User: A tyrosine on a helix sits in the middle of this site on a Nitrosopumilus output domain-containing protein from Nitrososphaerota. How does my antibody Fv meet it?

Target: MDSSFEPYRLAVISYVELVLMRRGNTNYHLVLARLGSLYDCKIGDCYDHPQYLKTVLKDVYGEEYTSIISQIKSYLGELADVQEVIDFFKIMET

Starting Fv: VH: QVQLVQSGAEVKKPGASVKVSCKAFGYTFTLYIMHWVRQAPGQGLEWVGWIFPHSGNTNYAQKFQGRVTMTRDTSISTAYMELSRLRSDDTAVYYCAREGEDYPALDIWGQGTMVTVSS VL: DIQMTQSPSSVSASVGDRVTIACRASESIRINLNWYQQRPGKAPQLLIYAASNLRSGVPSRFSGSGSGTDFTLTINSLQPEDFATYYCQQGNLLPSTFGGGTKLEIK

Predicted starting complex, target first:
Amino acid sequence: MDSSFEPYRLAVISYVELVLMRRGNTNYHLVLARLGSLYDCKIGDCYDHPQYLKTVLKDVYGEEYTSIISQIKSYLGELADVQEVIDFFKIMET
Amino acid sequence: QVQLVQSGAEVKKPGASVKVSCKAFGYTFTLYIMHWVRQAPGQGLEWVGWIFPHSGNTNYAQKFQGRVTMTRDTSISTAYMELSRLRSDDTAVYYCAREGEDYPALDIWGQGTMVTVSS
Amino acid sequence: DIQMTQSPSSVSASVGDRVTIACRASESIRINLNWYQQRPGKAPQLLIYAASNLRSGVPSRFSGSGSGTDFTLTINSLQPEDFATYYCQQGNLLPSTFGGGTKLEIK
């Protein structure tokens, strides 16, 4: 992985966790458990696997999924305009 | 009462390391990004980096990459910043500051820790 | 990295005056600009976030404006406690960067 890319990855994943945790610990831990059981994936690695995160978040949060993605992008502000981050959210939003 | 309390002043020689602590009170430590900002005497503010206490993920300003390490101990709600290979121009007050709940602005600041590097 | 340029570097003013402090970003940061006040010997305090939003408890004589690259902090009817140094910050691009500061001194 390109080292110039790493700061954006860490920011995106940190704000994903922040939003999920602030919405409630029960569903946050359910997301972690399902990523592990379905994909053998930790949430910190899901920047490289946005499709795993998308599937699990839709399953756990249902109709709230779109608002969660919007909230994460809102916290990221101008970071959401960086090309690598745009590409991540294209997958999350399709 | 939400507050950040930092460790006391340090005097170091060039080439040494310093580790500053920042203990959080009155809020859930793991839910807020913690920043470190420094200020040399008579100078402006300089961002050093941040840590997300839940994961331990960090981002450092390039200037400090390779010399700074940010850590935390969530059992005691404490963040740490260690700066190695100190030189005289590292003399500054070092602040921890919490990123706000709804916007990336620094809404709660520690009192600052003076680090003096002199021979 | 985004450079933040503050002007003036210092200003002398009297109680009751209106003061305007400028901050310019080297590229567009939309509204992602924060203002801090630092009194001598104290830690900075957040005044304004997202260009124009006053933090709770900040007096209404403080206001912020601007978007893109050009931002302004205005203090209407200066009070004795307003004599301090003011910093702007762009907070969400990596690295976060601060302006050089504006020292507001009593005339």
């Amino acid at each position: 992985m390109d080292s110039s890319f790493e700061p954006y990855r860490l920011a995106v994943i940190s704000y994903v966790e922040l939003v999920l945790m602030r919405r409630g610990n029960t569903n946050y831990h359910l997301v972690l458990a399902r990523l592990g059981s379905l994909y053998d994936c930790k949430i910190g690695d899901c920047y490289d696997h946005p499709q795993y995160l998308k599937t699990v978040l839709k399953d756990v949060y249902g109709e709230e999924y779109t608002s969660i993605i919007s909230q994460i992008k809102s916290y990221l502000g101008e970071l959401a305009d960086v090309q690598e981050v745009i590409d991540f959210f294209k997958i999350m939003e399709t | 009462q939400v507050q950040l309390v930092q460790s006391g002043a340090e005097v170091k020689k060039p080439g040494a390391s310093v580790k500053v602590s920042c203990k959080a009170f009155g809020y859930t430590f793991t839910l807020y990004i913690m920043h470190w900002v420094r200020q040399a005497p008579g100078q402006g503010l300089e961002w050093v980096g941040w840590i997300f206490p839940h994961s331990g993920n960090t981002n450092y300003a390039q200037k400090f990459q390779g010399r700074v390490t940010m850590t935390r101990d969530t059992s005691i709600s404490t963040a740490y910043m260690e700066l190695s290979r100190l030189r005289s121009d590292d003399t500054a007050v070092y602040y921890c500051a919490r990123e706000g709940e709804d916007y990336p602005a620094l809404d709660i600041w520690g009192q600052g820790t003076m680090v003096t590097v002199s021979s | 990295d985004i450079q933040m340029t503050q002007s003036p570097s210092s200003v002398s003013a009297s109680v009751g005056d209106r003061v305007t402090i400028a901050c310019r970003a080297s590229e567009s940061i939309r509204i992602n600009l924060n203002w801090y006040q630092q009194r001598p010997g104290k830690a900075p305090q957040l005044l304004i976030y997202a260009a124009s939003n006053l933090r709770s408890g900040v007096p209404s004589r403080f206001s912020g404006s601007g978007s893109g690259t050009d931002f302004t902090l205005t203090i209407n009817s200066l009070q004795p406690e307003d004599f301090a140094t003011y910093y702007c910050q762009q907070g969400n691009l990596l690295p976060s960067t601060f302006g050089g500061g504006t020292k507001l001194e009593i005339k």

Advisor: All structures and effects on binding here are computational judgments of a predicted interface, not measurements. H: and L: mark the heavy and light chains, target residues have no prefix, and numbering is sequential along each chain.

That tyrosine, Tyr15, hydrogen-bonds to H:Glu99 and lies against H:Ile33. Nearby, H:Trp50 and H:Phe52 cover Ala11, Ser14 and Leu18, while H:His54 hydrogen-bonds to Glu17 and Tyr28. CDR-L3 rests against Pro7, Glu78 and Leu79, and L:Arg30 forms salt bridges with Glu78 and Asp81. This Fv is the first baseline.

User: What does L:p.Gly91Asn do?

Advisor: The variant is a poorer predicted binder. Neither residue at this CDR-L3 position keeps a contact with the target, so any cost is probably indirect. Glycine may allow a loop shape that asparagine disturbs.

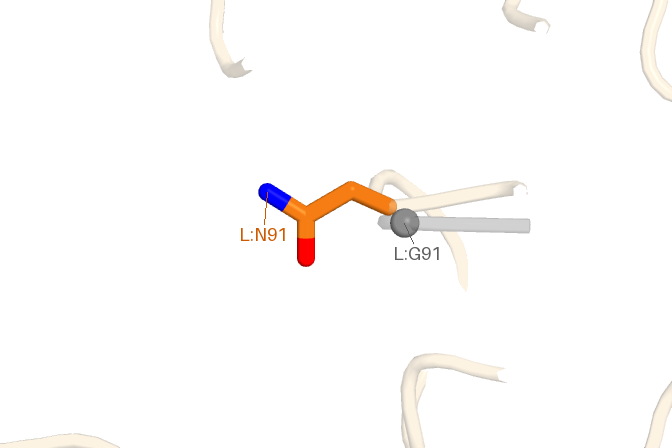
Close-up of L:p.Gly91Asn, old residue in gray and new in orange, with no target residue (blue in other close-ups) near enough to draw. Here and below, any dashes link polar atoms that lie close in one sampled model; a bond that most other predictions lack is treated as absent in the text.

User: And H:p.Phe52His?

Advisor: It is predicted to bind far more weakly. In CDR-H2, phenylalanine lies against Ser14 and Leu18. The variant cannot be placed reliably, so its contacts are unknown, but a smaller, more polar ring would plausibly cover the leucine less well.

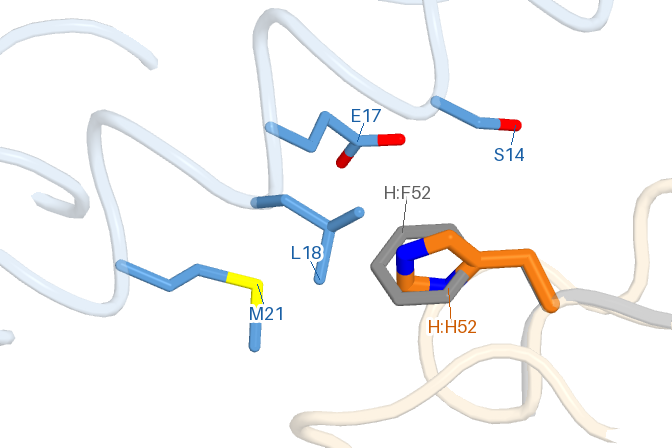
H:p.Phe52His laid onto the baseline's pose, with target Ser14, Glu17, Leu18 and Met21.

User: What about H:p.Glu99Lys in CDR-H3?

Advisor: The modelled interaction gets much weaker. Glutamate can accept a hydrogen bond from the Tyr15 hydroxyl, whereas lysine cannot and also reverses the charge. That is a likely cause, though the variant has no dependable binding geometry to inspect.

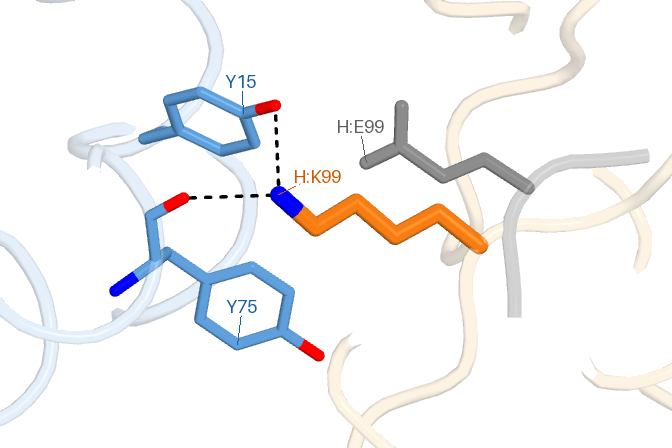
H:p.Glu99Lys with target Tyr15 and Tyr75.

User: How does H:p.Thr58Ser fare?

Advisor: It is a better predicted binder and becomes the baseline. This CDR-H2 residue only grazes Leu10 before and after, so the contacts do not explain the gain. Removing the methyl group while keeping the hydroxyl might let neighbouring residues settle more easily.

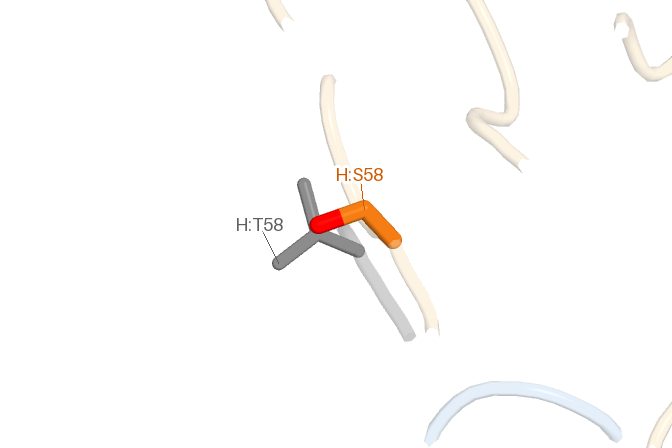
H:p.Thr58Ser, with no target residue close enough to draw.

User: What happens with L:p.Asn92Ser?

Advisor: Predicted binding is about the same, and the baseline keeps asparagine. In the current model, that CDR-L3 residue just brushes Tyr75 and Leu76. Serine instead sits against Gly77 and Glu78, a change of partners with no evident benefit.

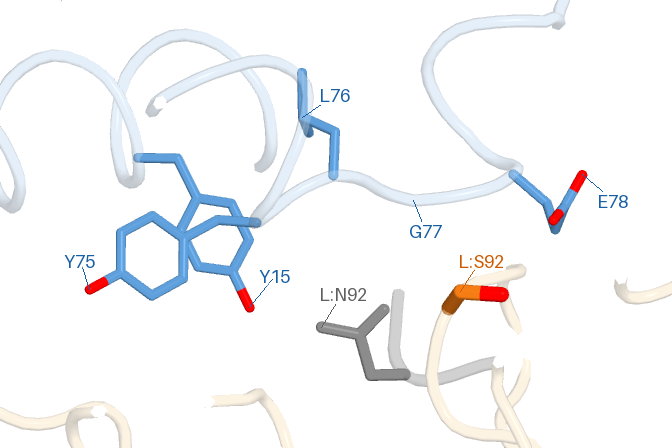
L:p.Asn92Ser with target Tyr15, Tyr75, Leu76, Gly77 and Glu78.

User: And H:p.Ser55Thr?

Advisor: This is a much poorer predicted binder. The CDR-H2 serine lightly touches Ser14 and Glu17, while threonine grazes only Glu17. Elsewhere, H:Asn59 loses a hydrogen bond to the Pro7 backbone. Branching so near the backbone may distort the loop, though these modest contact changes leave the size of the drop unexplained.

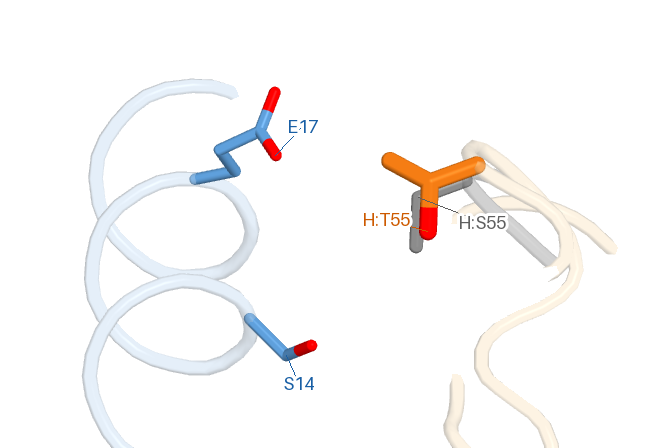
H:p.Ser55Thr beside target Ser14 and Glu17.

User: What does H:p.Thr30Val do in CDR-H1?

Advisor: The modelled interaction gets weaker. Both residues merely skim Met21, so the contacts offer no clear cause. Valine has nearly the same shape as threonine, which suggests that the hydroxyl helps the loop or its hydration.

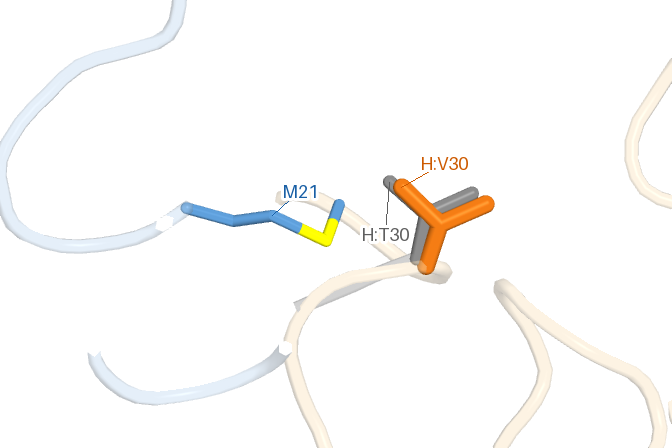
H:p.Thr30Val beside target Met21.

User: How about H:p.Phe52Tyr?

Advisor: The variant is predicted to bind far more weakly. It yields no trustworthy pose to compare with phenylalanine's fit against Ser14 and Leu18. Since histidine and tyrosine both add polarity, this patch seems to prefer a wholly nonpolar ring.

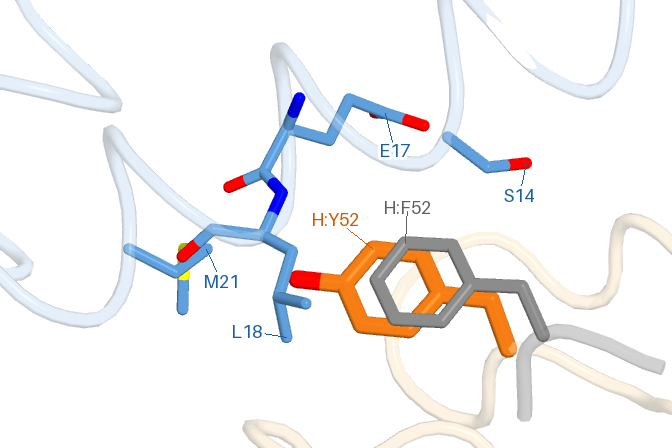
H:p.Phe52Tyr with target Ser14, Glu17, Leu18 and Met21.

User: What comes of H:p.Tyr32Asp?

Advisor: It gives a much poorer predicted binder. The CDR-H1 tyrosine lies against Arg22, and aspartate replaces that packing with a salt bridge. An aromatic ring offers arginine a broad surface, whereas a charge pair must pay for shedding water, so the bridge probably cannot repay the lost ring.

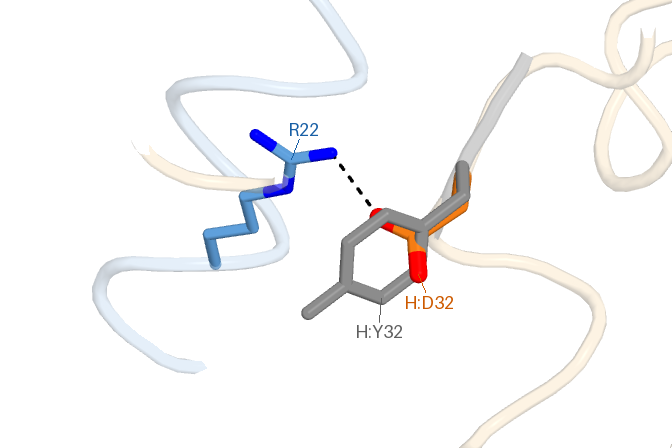
H:p.Tyr32Asp beside target Arg22.

User: And H:p.Asp102Tyr?

Advisor: The modelled interaction becomes far weaker. Aspartate and tyrosine alike only graze Tyr75 from CDR-H3, and the bond between H:Asn59 and the Pro7 backbone disappears. The ring gains no real packing, and its bulk or the missing charge may unsettle the loop.

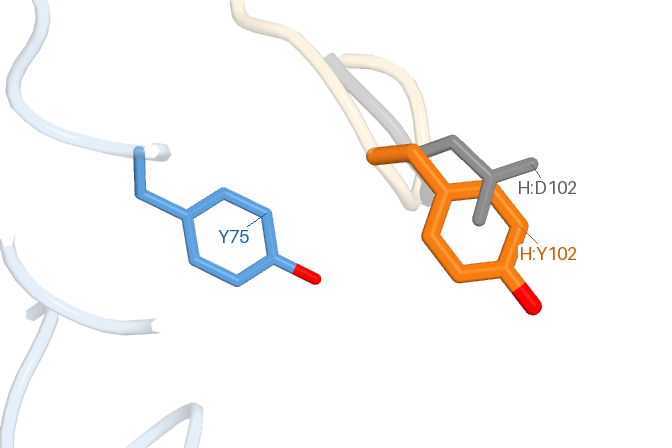
H:p.Asp102Tyr beside target Tyr75.

User: What is the effect of L:p.Ile31Thr?

Advisor: It is predicted to bind more tightly, and the mutation joins H:p.Thr58Ser in the baseline. Neither side chain at this CDR-L1 position makes lasting contact with the target. Elsewhere, H:Trp50 gains packing against Leu10, L:Leu93 leaves Leu79, and H:Asn59 loses its bond to the Pro7 backbone. The benefit looks indirect, and losing that bond is unlikely to explain the earlier drops by itself.

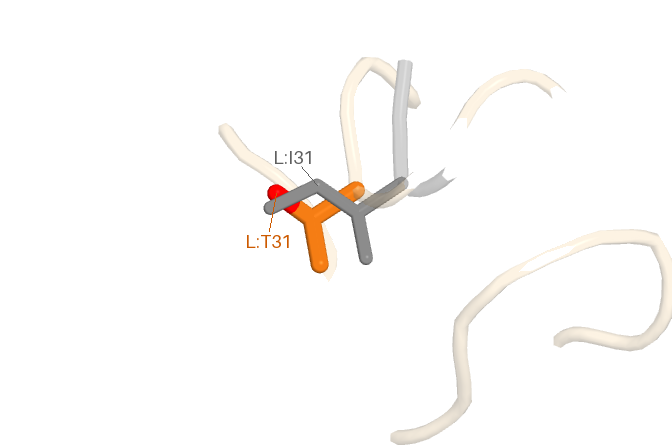
L:p.Ile31Thr, with no target residue within drawing range.

User: How does L:p.Asn92Tyr compare?

Advisor: It is a far poorer predicted binder. In this baseline, L:Asn92 hydrogen-bonds to the Tyr75 backbone. Tyrosine gives up that bond and makes only glancing contact with Tyr15 and Tyr75, suggesting that a large ring finds no snug place here.

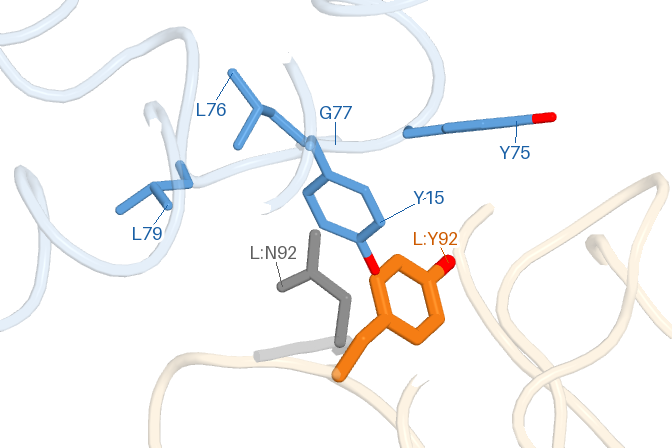
L:p.Asn92Tyr with target Tyr15, Tyr75, Leu76, Gly77 and Leu79.

User: What about L:p.Asn92Ser on this baseline?

Advisor: Now it is predicted to bind more weakly. Serine trades the Tyr75 bond for packing against Gly77 and Glu78 and hydrogen bonds to the Glu78 backbone and side chain. Meanwhile, L:Leu93 moves from Ala11 and Tyr15 to Glu78 and Leu79, and H:Trp50 loses Leu10. The nonpolar packing lost along the Tyr15 helix may outweigh the new bonds. A mutation that is neutral in one background can be costly in another.

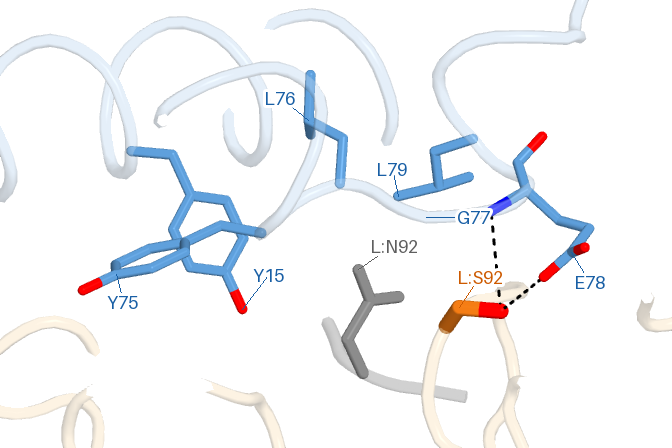
L:p.Asn92Ser with target Tyr15 and the stretch from Tyr75 to Leu79.

User: And H:p.Pro104Phe?

Advisor: The modelled interaction gets much weaker. The CDR-H3 proline rests on Tyr75. Phenylalanine reaches Leu76 and Gly77 as well, but L:Asn32 loses its hydrogen bond to Glu78. Proline's rigidity may hold the loop in shape, or the larger ring may crowd the neighbouring light chain.

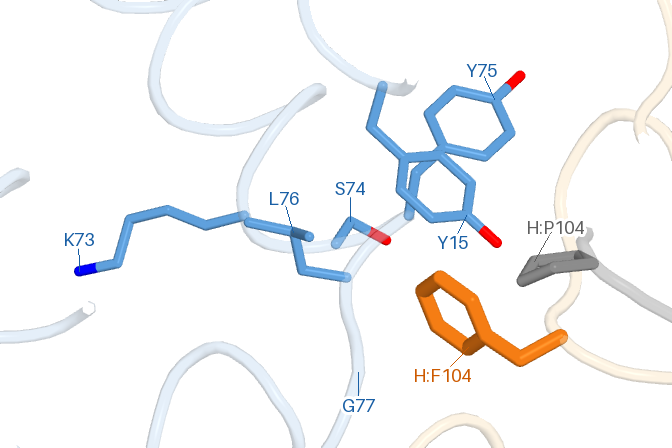
H:p.Pro104Phe with target Tyr15 and the stretch from Lys73 to Gly77.

User: What does L:p.Pro95Ser do?

Advisor: It makes a better predicted binder and is carried into the baseline. Neither residue holds a contact with the target, while H:Asn59 stops packing against Pro7 and H:Glu101 loses its backbone hydrogen bond to Arg22. These losses do not explain a gain. Serine might free CDR-L3 to adopt a more suitable shape.

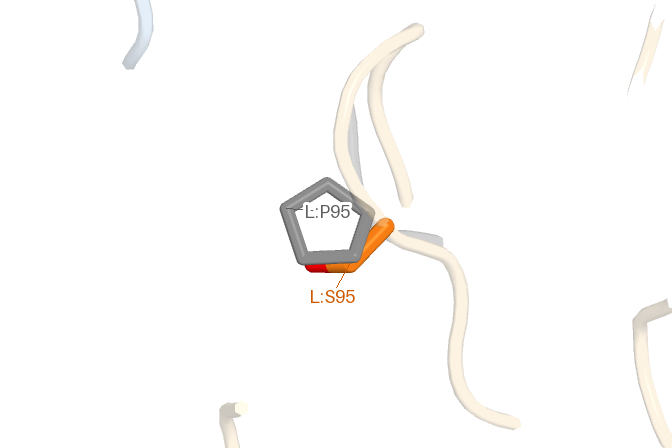
L:p.Pro95Ser, with no target residue near enough to show.

User: How does H:p.Glu99Asp fare?

Advisor: The variant is predicted to bind much more weakly. Aspartate loses the Tyr15 hydrogen bond and only brushes Tyr15 and Arg22, and H:Leu31 no longer packs against Arg22. H:Glu101 regains its backbone bond to Arg22, H:Pro104 meets Tyr15 and L:Ile29 meets Glu78, but these do not compensate. Together with the lysine result, this suggests that the position needs both an acceptor and glutamate's reach.

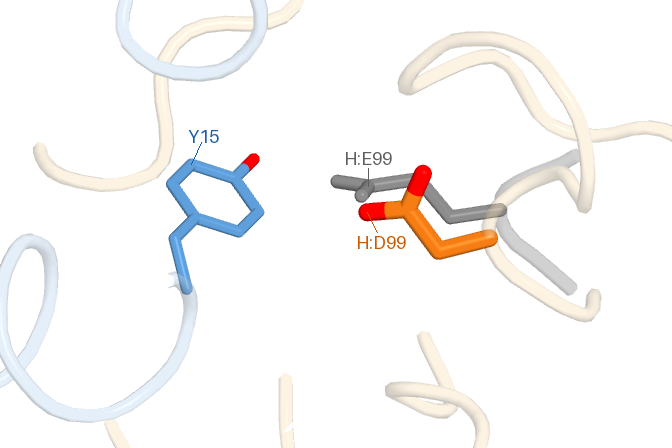
H:p.Glu99Asp beside target Tyr15.

User: What about L:p.Leu93Met?

Advisor: The modelled interaction gets weaker. Leucine in CDR-L3 covers Ala11 and Tyr15, whereas methionine covers Tyr15 and Leu79. H:Trp50 picks up Ala11, and Glu78 gains packing from L:Arg30 and a hydrogen bond from L:Asn92. Despite those additions, branched leucine may fit the helix surface better than the more flexible methionine.

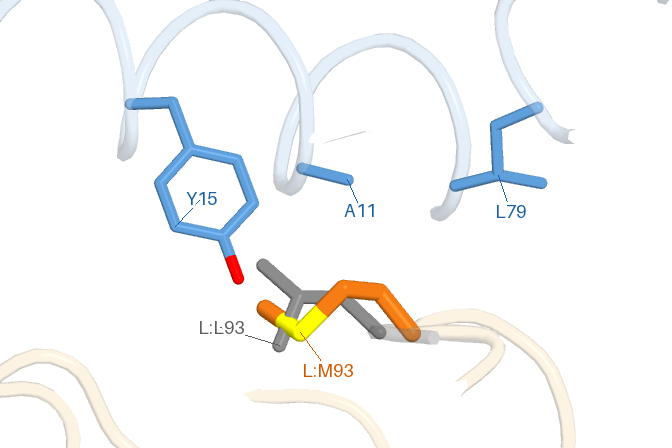
L:p.Leu93Met with target Ala11, Tyr15 and Leu79.

User: And H:p.Ser55His?

Advisor: Predicted binding is essentially unchanged, so serine stays. Histidine exchanges a faint touch on Glu17 for a hydrogen bond to Ser14, and L:Gln90 and L:Asn92 gain bonds to Glu78. These may simply replace bonds to water. Because the larger histidine is tolerated, threonine's cost here probably reflects branching more than size.

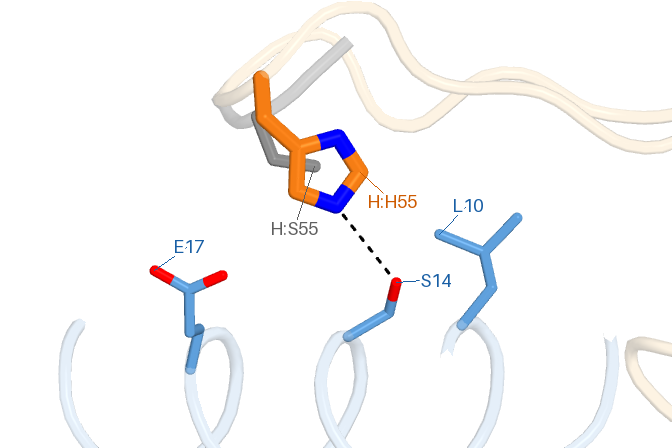
H:p.Ser55His with target Leu10, Ser14 and Glu17.

User: Which design comes out best overall?

Advisor: The baseline carrying H:p.Thr58Ser/L:p.Ile31Thr/L:p.Pro95Ser does. It is predicted to bind far more tightly than the starting Fv, and its interface is modelled with confidence.

Final Fv: VH: QVQLVQSGAEVKKPGASVKVSCKAFGYTFTLYIMHWVRQAPGQGLEWVGWIFPHSGNSNYAQKFQGRVTMTRDTSISTAYMELSRLRSDDTAVYYCAREGEDYPALDIWGQGTMVTVSS VL: DIQMTQSPSSVSASVGDRVTIACRASESIRTNLNWYQQRPGKAPQLLIYAASNLRSGVPSRFSGSGSGTDFTLTINSLQPEDFATYYCQQGNLLSSTFGGGTKLEIK

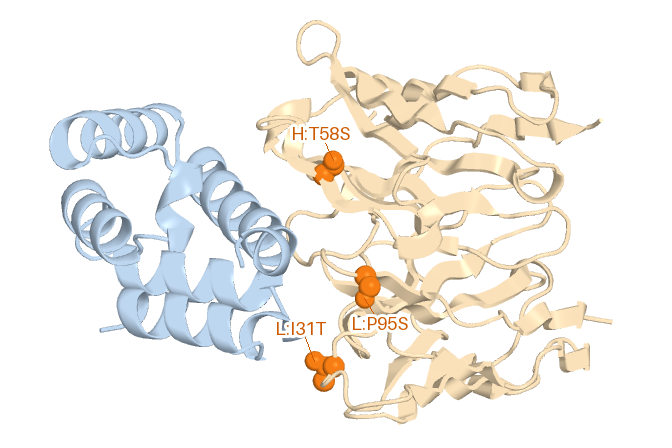
The whole final complex, with the target in pale blue, the Fv in pale orange and the side chains of H:p.Thr58Ser/L:p.Ile31Thr/L:p.Pro95Ser as orange spheres.

User: So what does this target want from a binder?

Advisor: The predictions favor glutamate at H:99, long enough to hydrogen-bond to Tyr15, amid closely fitted nonpolar surfaces. These come from the plain aromatic ring of H:Phe52 on Ser14 and Leu18, the ring of H:Tyr32 on Arg22, compact H:Pro104 on Tyr75, and branched L:Leu93 on Ala11 and Tyr15.

The final model also pairs H:His54 with Glu17 and Tyr28, L:Asn32 with Glu78, and L:Arg30 with Asp81. H:Leu31, H:Ile33, H:Trp50 and L:Leu94 add packing, though no variant tests any of these positions.

The predictions disfavor polar rings at H:52, a shorter or positive side chain at H:99, aspartate at H:32, threonine at H:55, and large aromatics at H:102, H:104 or L:92. They also favor keeping L:Gly91, L:Asn92 and H:Thr30. New hydrogen bonds or salt bridges alone are no sign of tighter predicted binding. The computed gains all come from small hydroxyl-bearing residues at H:58, L:31 and L:95, which have little or no contact with the target and sit beside residues that carry the interface.